# Fitting an antibody Fv to YhbY

A surface that mixes charged side chains, small nonpolar patches and exposed backbone poses a chemical problem: a binder must cover the nonpolar parts without stranding the polar groups beside them. Here that surface belonged to YhbY, a ribosome assembly RNA-binding protein from Bacillota. All structures and effects on binding below were a prediction model's presumably reasonable guesses, not measurements.

Target sequence: MLTSKQRSNLKSIAANLDPVAQCGKNGIGENMVKSLSDALEARELIKVNVLTNAEDDAKSLGAELATALRAECVAVIGRKVILYRRSSRKDFKHIEF

Starting Fv: VH: EVQLVQSGAEVKKPGESLKISCKGSGYGYSLPYVGWVRQMPGKGLEWMGVIRVDIDETRYSPSFQGQVTISADKSISTAYLQWSSLKASDTAMYYCARNFYLAFYPENDRDSYVWGKGTTVTVSS VL: QSVLTQPPSASGTPGQRVTISCSGSSSYFGNGFLYWYQQLPGTAPKLFIYRSDQRASGVPDRFSGSKSGTSASLAISGLRSEDEADYYCAAGKLVRLKFVFGTGTKVTVL

Predicted starting complex, target first:
Amino acid sequence: MLTSKQRSNLKSIAANLDPVAQCGKNGIGENMVKSLSDALEARELIKVNVLTNAEDDAKSLGAELATALRAECVAVIGRKVILYRRSSRKDFKHIEF
Amino acid sequence: EVQLVQSGAEVKKPGESLKISCKGSGYGYSLPYVGWVRQMPGKGLEWMGVIRVDIDETRYSPSFQGQVTISADKSISTAYLQWSSLKASDTAMYYCARNFYLAFYPENDRDSYVWGKGTTVTVSS
Amino acid sequence: QSVLTQPPSASGTPGQRVTISCSGSSSYFGNGFLYWYQQLPGTAPKLFIYRSDQRASGVPDRFSGSKSGTSASLAISGLRSEDEADYYCAAGKLVRLKFVFGTGTKVTVL
């Protein structure tokens, strides 16, 4: 569970990140969740762009993605969802926040 | 080890209220979705709805919207299925299941795919 | 339409391969999560296949799942008497927390 300070620090780090994925009208399926899980393992902090043609809003998507990925939804800013999950990879240099 | 313990069998009359429970034992790291499934005698499985326990958000199958209430008490890790007025057609086995429709967890996450053993509800005069 | 249709029954002799089909709307097969459950008589359903083709923990490798277009299949190779059960496909969508079970298939071992 992230504290408010930890969320603020992670948001600051994420401000300069490019989105790793787009979520449009096709929604979220098995392939996208697998890809996002791999991205979290590689990067720990990712940004997902929710396109205007998506069926659901970014806040709902952020909450559902966090649950499916066992990740933290750090923030939802406009149509961007910011997710964090500590990598389980051995010898990974973890993000400090 | 995560388990779901459901309340005991119920024998009721039409018009009576009922609230059955599904208690999780053993904490996991996951934020649980708890779903409810009906199986009428000799029939298939029917998804009734789901609650996201951490934020008390529910979704119902269209067939069950307005027919039952799904709720939870996070402080005791318990989900509930409730009728205000039972009908004979509510006679069925009722299962709870944890995270069953979001089964997209790493293979070594043993606590993501747990079902309760069911609660038999019999409604007859 | 959100109904997942399965044949009502399938049968085989020990050692045979039995395949159970599941068909439904493209929204579930393209935009959702596909599962298979086994239900032995008098017991709760047990997850056998998730993400279309991944075996759940403890499921024998003679069970396999696949998905193509708007159809999915569960195959049981080397059929055994203990495989006699009801099998349900199911689909869930992450968005709006939708879920549906298939109509179910009773597998009989002859």
């Amino acid at each position: 569970m992230l504290t408010s300070k930890q969320r603020s620090n992670l948001k600051s780090i994420a401000a300069n990140l490019d989105p790793v994925a787009q979520c449009g009208k096709n929604g979220i399926g098995e392939n996208m969740v697998k890809s996002l899980s791999d991205a979290l393992e590689a990067r720990e902090l990712i940004k997902v762009n929710v396109l205007t043609n998506a069926e659901d809003d970014a806040k709902s998507l952020g909450a559902e993605l966090a649950t499916a990925l066992r990740a933290e939804c750090v923030a939802v800013i406009g149509r961007k969802v910011i997710l964090y999950r500590r990598s389980s990879r051995k010898d990974f240099k973890h993000i400090e926040f | 080890e995560v388990q779901l313990v459901q309340s005991g069998a119920e024998v009721k009359k039409p018009g009576e209220s009922l609230k059955i429970s599904c208690k999780g034992s053993g904490y996991g790291y996951s934020l649980p979705y708890v779903g409810w499934v009906r199986q009428m005698p000799g029939k298939g499985l029917e998804w009734m709805g789901v609650i996201r326990v951490d934020i008390d958000e529910t979704r119902y199958s269209p067939s069950f919207q307005g027919q039952v209430t799904i709720s939870a008490d996070k402080s005791i890790s318990t989900a509930y299925l409730q009728w205000s007025s039972l009908k004979a057609s509510d006679t069925a086995m009722y299962y709870c299941a944890r995270n069953f429709y979001l089964a997209f967890y790493p293979e070594n996450d043993r606590d993501s795919y747990v079902w309760g053993k069911g609660t038999t509800v019999t409604v007859s005069s | 339409q959100s109904v997942l249709t399965q044949p009502p029954s399938a049968s085989g002799t020990p050692g045979q391969r039995v395949t159970i089909s599941c068909s439904g709307s493209s929204s579930y097969f393209g935009n959702g999560f596909l599962y298979w459950y086994q239900q032995l008589p008098g017991t709760a359903p047990k997850l056998f296949i998730y993400r279309s083709d991944q075996r759940a923990s403890g499921v024998p490798d003679r069970f396999s799942g696949s998905k193509s277009g708007t159809s999915a299949s569960l195959a049981i190779s080397g059929l055994r008497s203990e495989d006699e059960a009801d099998y349900y496909c199911a689909a869930g969508k992450l968005v709006r927390l939708k879920f549906v079970f298939g109509t179910g298939t009773k597998v009989t071992v002859l």

Numbering runs sequentially along each chain, not by an antibody scheme. Binder residues are marked heavy or light, and unmarked residues belong to the target. Each round was compared with the reference, the best design up to then.

## Round 1: heavy Y101F, light K93R

Heavy Tyr101 and light Lys93, both in third CDR loops, had no assignable contacts because the starting Fv could not be placed reliably. The swaps were predicted to strengthen binding and became the reference. Light Arg93 formed a salt bridge with Glu55, while heavy Phe101 grazed Ala68. The charge pair may have helped settle the pose, though neither swap was tested alone.

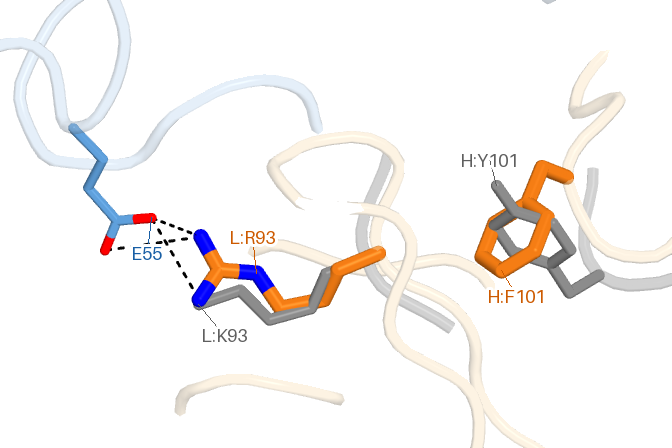
Light K93R and heavy Y101F with target Glu55, showing old side chains in gray, new ones in orange and target residues in blue. The close-ups each come from a single predicted structure, whose polar contacts are dashed; the text counts only contacts that most of the models share.

## Round 2: heavy E57D, light V95G

Heavy Glu57 in CDR-H2 had no consistent partner, and light Val95 in CDR-L3 hydrogen-bonded through its backbone to Glu64. Predicted binding was essentially unchanged, so the reference stayed. Heavy Asp57 only brushed Ser60. Light Gly95 kept the backbone bond, which needs no side chain and may explain the tolerance.

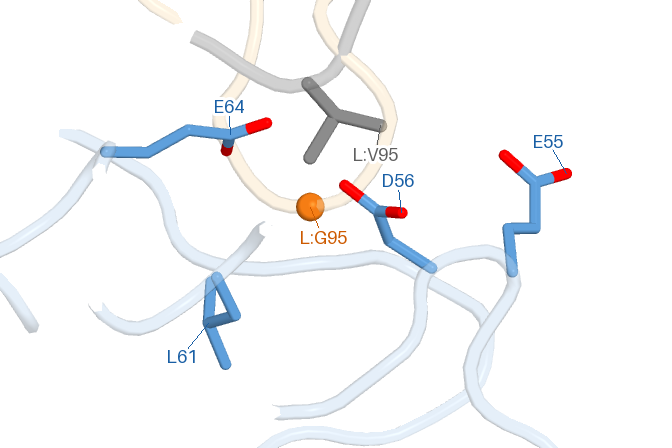
Light V95G with target Glu55, Asp56, Leu61 and Glu64.

## Round 3: heavy R52L, heavy I55Y, light N31D

In CDR-H2, heavy Arg52 skimmed Ala63 and Thr67, and heavy Ile55 made no lasting contact. Light Asn31 in CDR-L1 rested on Asn26. Together the swaps were predicted to strengthen binding, and all were carried forward.

The pose shifted, and light Arg93 lost Glu55. Heavy Leu52 packed on Ala63, Glu64 and Thr67, while heavy Tyr55 covered Ala63, Ala66 and Cys73 and hydrogen-bonded to the Cys73 backbone. Light Asp31 hydrogen-bonded with Glu30 and Asn31, and heavy Arg59 gained a salt bridge to Glu64. Alanines leave a helix face shallow and nonpolar, which plausibly suited leucine and an aromatic ring, but the credit could not be divided.

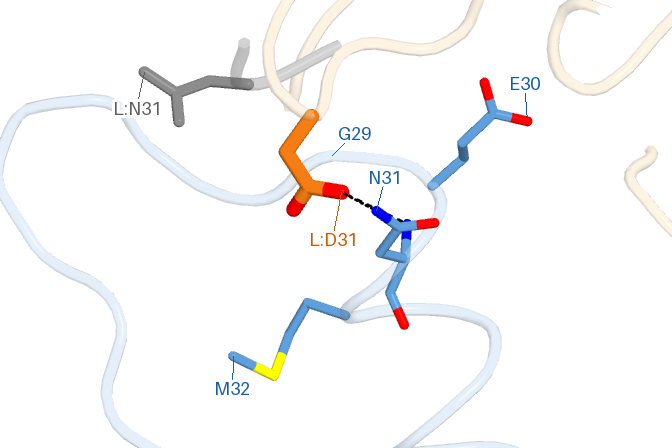
Light N31D with target Gly29, Glu30, Asn31 and Met32, the old binder laid onto the new pose.

## Round 4: heavy Y55F, light D31S

Heavy Tyr55 lay on the alanine patch and bonded to Cys73, while light Asp31 held Gly29 through Asn31. This pair was predicted to weaken binding and was dropped. Heavy Phe55 kept the packing but lacked the hydrogen bond, and light Ser31 made only glancing contacts. Lost polar bonds at either site could have been responsible.

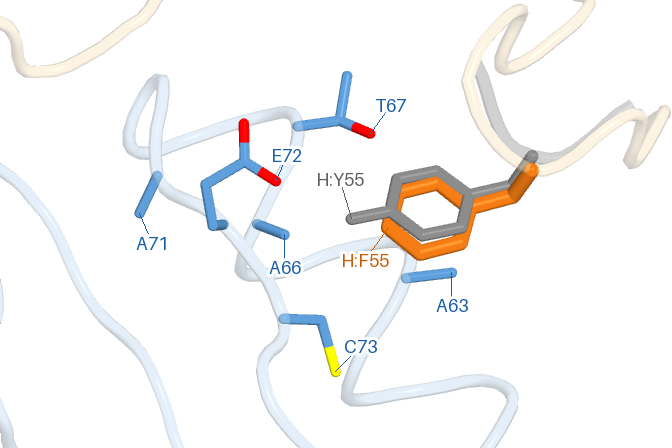
Heavy Y55F with target Ala63, Ala66, Thr67 and Cys73.

## Round 5: heavy Y105F, light R96K

Heavy Tyr105 in CDR-H3 packed on Lys34 and hydrogen-bonded to Ser37. Light Arg96 in CDR-L3 touched Asp56, paired with Asp57 and bonded through its backbone to Glu64. The prediction was for weaker binding, and the reference held. Heavy Phe105 moved to Leu69, and light Lys96 lost the salt bridge. Positive charge alone apparently did not replace arginine's broad guanidinium group, although the missing tyrosine hydroxyl may also have mattered.

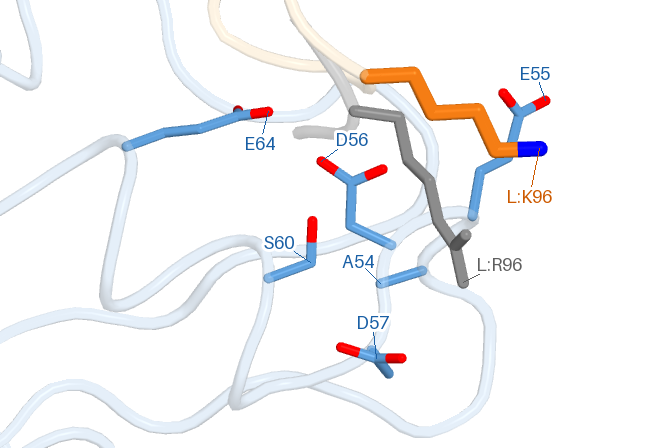
Light R96K with target Asp56, Asp57, Ser60 and Glu64.

## Round 6: heavy P32N, heavy E57Q

Heavy Pro32 in CDR-H1 just reached Thr67, and heavy Glu57 just reached Ala63. The swaps left predicted binding about level and were not kept. Heavy Asn32 stayed peripheral. Heavy Gln57 packed on Ser60 and bonded to its backbone, but heavy Arg59 lost its own Ser60 bond, so gain and loss may have cancelled.

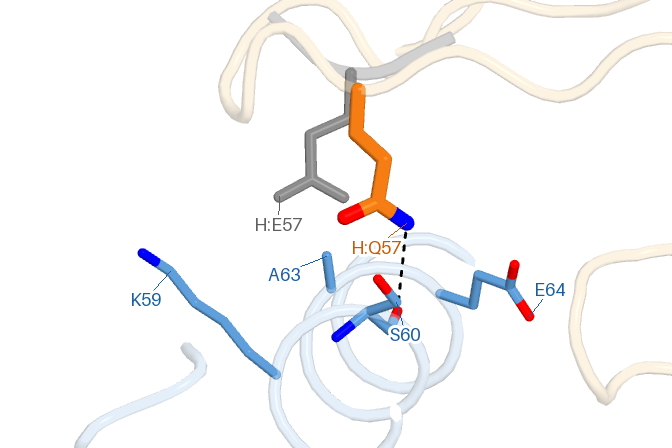
Heavy E57Q with target Lys59, Ser60, Ala63 and Glu64.

## Round 7: light R93L, light R96Y

Light Arg93 hydrogen-bonded to the backbone of Asn26 and Gly27, and light Arg96 paired with Asp57. Replacing both was predicted to weaken binding sharply, and the reference stood. No reliable pose emerged. Leucine cannot donate side-chain hydrogen bonds and tyrosine cannot form a salt bridge, so CDR-L3 probably lost two anchors at once.

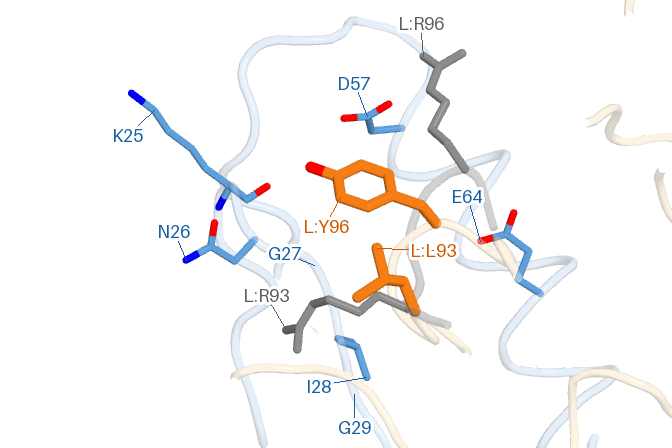
Light R96Y and R93L with target Asn26, Gly27, Asp57 and Glu64, the variant laid onto the earlier design's pose.

## Round 8: heavy Y55A, heavy R98W

Heavy Tyr55 spanned Ala63, Ala66 and Cys73, while heavy Arg98 in CDR-H3 sat near the like-charged Arg70. The variant was predicted to bind more weakly and was set aside. Heavy Ala55 scarcely reached Ala63, and heavy Trp98 found no stable partner. Any relief of repulsion seemingly failed to offset the lost ring.

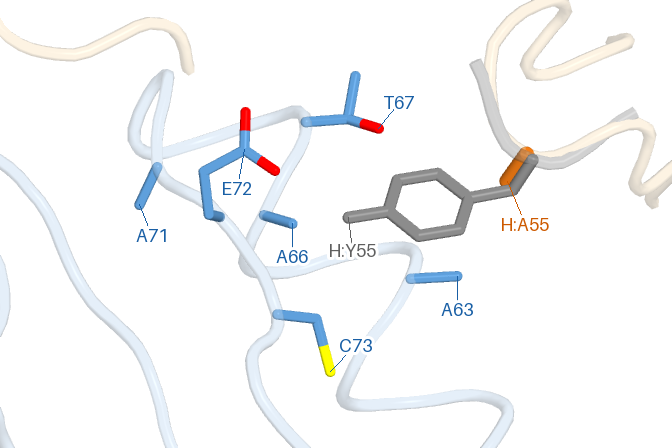
Heavy Y55A with target Ala63, Ala66, Thr67 and Cys73.

## Round 9: heavy Y55E, light L97R

Heavy Tyr55 covered the alanine patch, and light Leu97 in CDR-L3 gave a backbone hydrogen bond to Glu64. Predicted binding weakened greatly, leaving the reference in place. The complex could not be modelled with confidence. A carboxylate on a nonpolar patch would be costly to strip of water, though the new arginine may have contributed too.

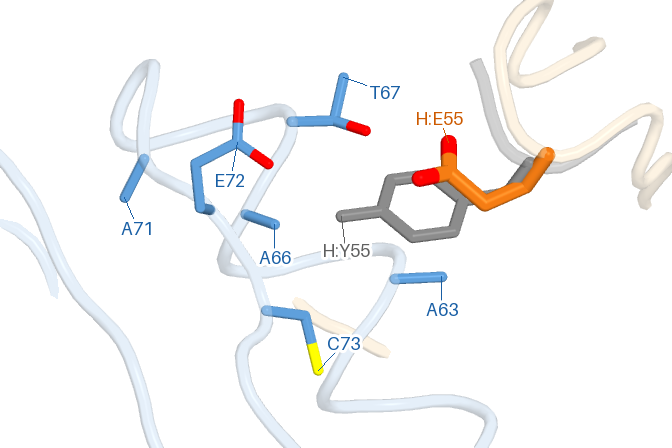
Heavy Y55E with target Ala63, Ala66 and Cys73, the variant laid onto the earlier design's pose.

## Round 10: heavy Y55D, light V95G

Alongside the contacts of heavy Tyr55 with Ala63, Ala66 and Cys73, light Val95 now packed on Asp57, Ser60 and Leu61. These swaps were predicted to weaken binding severely and were discarded. In a shifted pose, heavy Asp55 only grazed Lys59, and light Gly95 made backbone bonds to Asp57 and Glu64. Glycine had been tolerated in round 2, which pointed toward the aspartate, but valine had since acquired packing to lose.

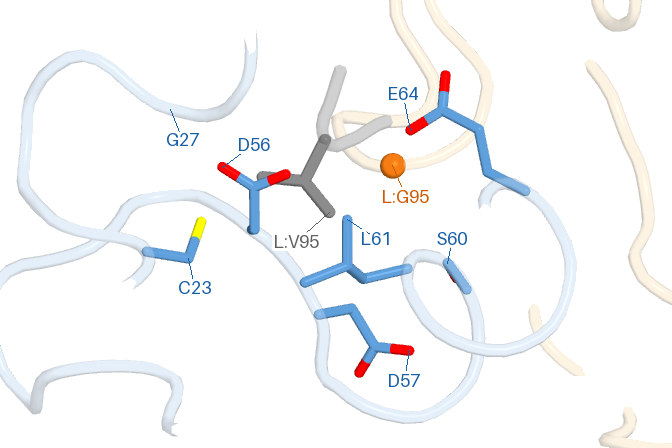
Light V95G with target Asp57, Ser60, Leu61 and Glu64.

## Round 11: light R96K, light L97R

Light Arg96 paired with Asp57, and both it and light Leu97 offered backbone bonds to Glu64. A large weakening of binding was predicted, so neither swap survived. Light Lys96 merely brushed Asp56, and light Arg97 had no steady contact. Even beside acidic residues, extra positive charge did not help, perhaps because it disturbed the loop's shape.

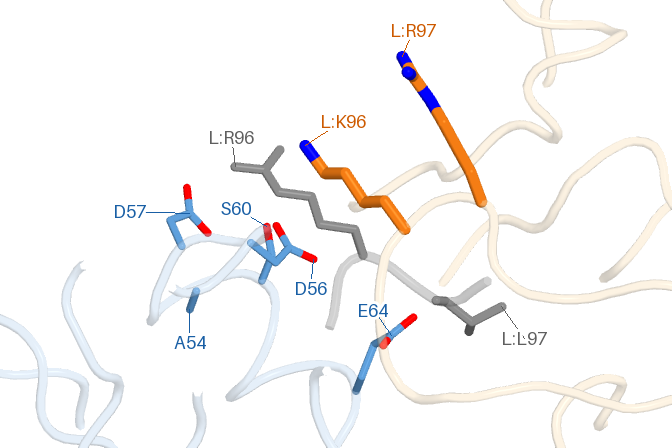
Light R96K and L97R with target Asp56, Asp57, Ser60 and Glu64.

## Round 12: heavy L52P, heavy D111N

Heavy Leu52 packed on Ala63, Glu64 and Thr67, and heavy Asp111 in CDR-H3 formed a salt bridge with Arg70. The pair was predicted to weaken binding markedly, and the reference remained. No dependable pose was found. Proline may have distorted CDR-H2, while asparagine removed the charge facing Arg70.

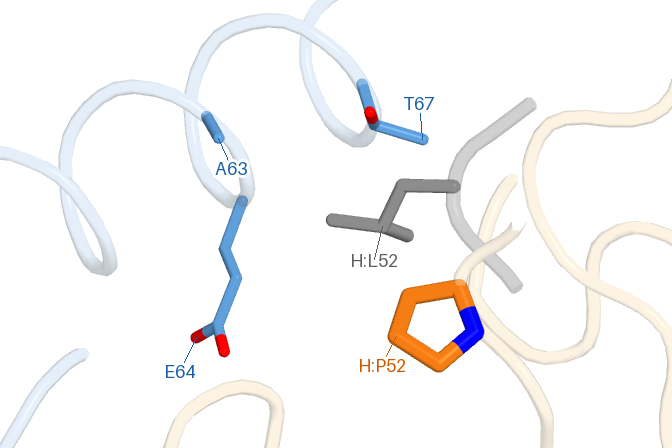
Heavy L52P with target Ala63, Glu64 and Thr67.

## Round 13: heavy Y33K, heavy L52H, heavy L102F

Heavy Tyr33 in CDR-H1, heavy Leu52 and heavy Leu102 in CDR-H3 all packed on Thr67, the last also on Ala68. Binding was predicted to weaken, and the trio was dropped. Heavy Lys33 gained a salt bridge to Glu64, and heavy His52 hydrogen-bonded to Glu64 and Thr67, but heavy Phe102 made little contact. The new polar bonds may not have repaid the loss of water and nonpolar packing.

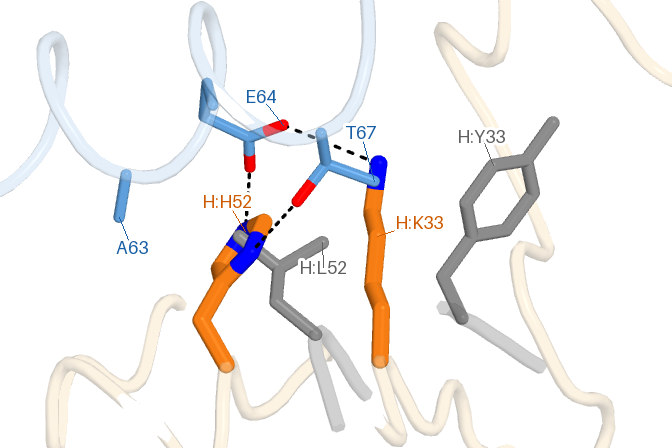
Heavy L52H and Y33K with target Ala63, Glu64 and Thr67.

## Round 14: light G32N, light R93H

Light Gly32 in CDR-L1 lightly touched Gly29 and Glu30, while light Arg93 bonded to the Asn26 and Gly27 backbone. Much weaker binding was predicted, and the reference was retained. The variant had no trustworthy pose. Histidine was probably too short to stand in for arginine, and asparagine may have crowded the target's loop.

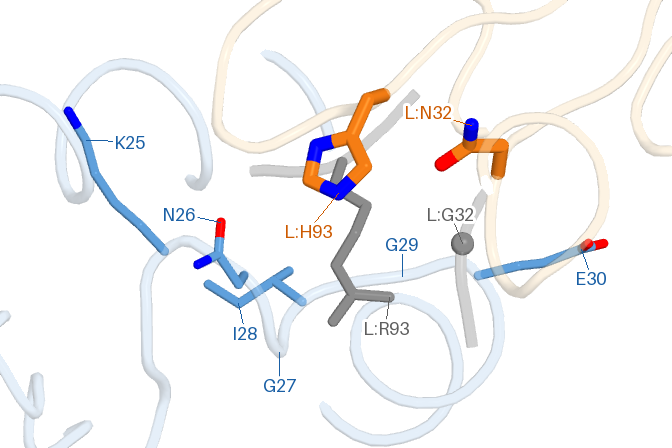
Light R93H and G32N with target Asn26, Gly27, Gly29 and Glu30.

## Round 15: heavy E107D, light G32A

Heavy Glu107 in CDR-H3 had no persistent contact, and light Gly32 skimmed Gly29 and Glu30. The swaps were predicted to strengthen binding and became the reference. Heavy Asp107 remained unengaged, and light Ala32 just touched Glu30. Heavy Tyr105 gained packing on Arg70, but heavy Asp111 lost its salt bridge and light Asp31 its bonds to Asn31. The contacts did not explain the gain, though alanine may have stiffened CDR-L1.

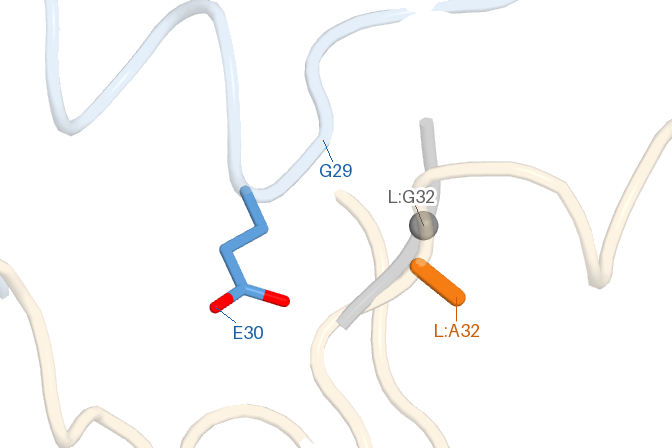
Light G32A with target Gly29 and Glu30.

## The final design

The best design came from round 15 and carried heavy R52L, I55Y, Y101F and E107D with light N31D, G32A and K93R. It was predicted to bind far more strongly than the start, with moderate confidence in the modelled interface.

Final Fv: VH: EVQLVQSGAEVKKPGESLKISCKGSGYGYSLPYVGWVRQMPGKGLEWMGVILVDYDETRYSPSFQGQVTISADKSISTAYLQWSSLKASDTAMYYCARNFFLAFYPDNDRDSYVWGKGTTVTVSS VL: QSVLTQPPSASGTPGQRVTISCSGSSSYFGDAFLYWYQQLPGTAPKLFIYRSDQRASGVPDRFSGSKSGTSASLAISGLRSEDEADYYCAAGRLVRLKFVFGTGTKVTVL

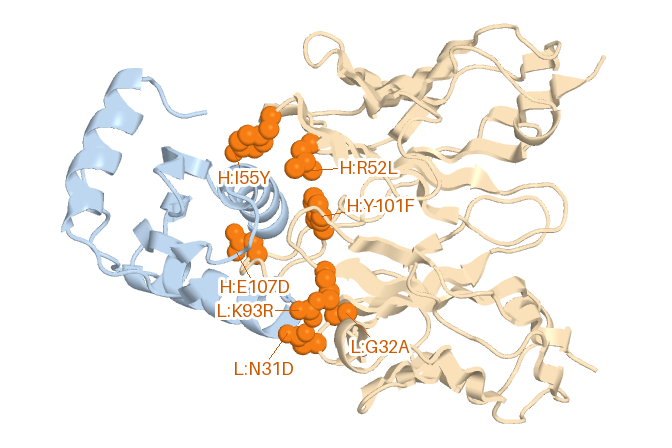
The whole final complex, with the target pale blue, the binder pale orange and side chains that differ from the start as orange spheres.

## What this target wants

The predictions favored nonpolar cover from Ala63 to Ala68, supplied by heavy Tyr33, Leu52, Tyr55 and Phe101. Heavy Tyr55 kept its packing in the final model without the Cys73 hydrogen bond, suggesting that its ring was the steadier feature. Heavy Phe104 and light Phe33 covered a second patch around Glu30 and Val33.

Polar anchors surrounded this packing. The favored designs had arginine at light 93 for the Asn26 backbone, at light 96 for Asp57 and at heavy 59 for Glu64, and the final model paired heavy Asp109 with Arg70. Light Leu94 and Val95 packed on Leu61, while the backbone of light Arg96 and Leu97 held Glu64. Light 32 appeared to suit a small residue.

Because swaps always came in groups, each warning remains an inference. The predictions argued against acidic or tiny side chains at heavy 55, proline or histidine at heavy 52, arginine at light 97, and replacing the arginines at light 93 and 96, even with lysine.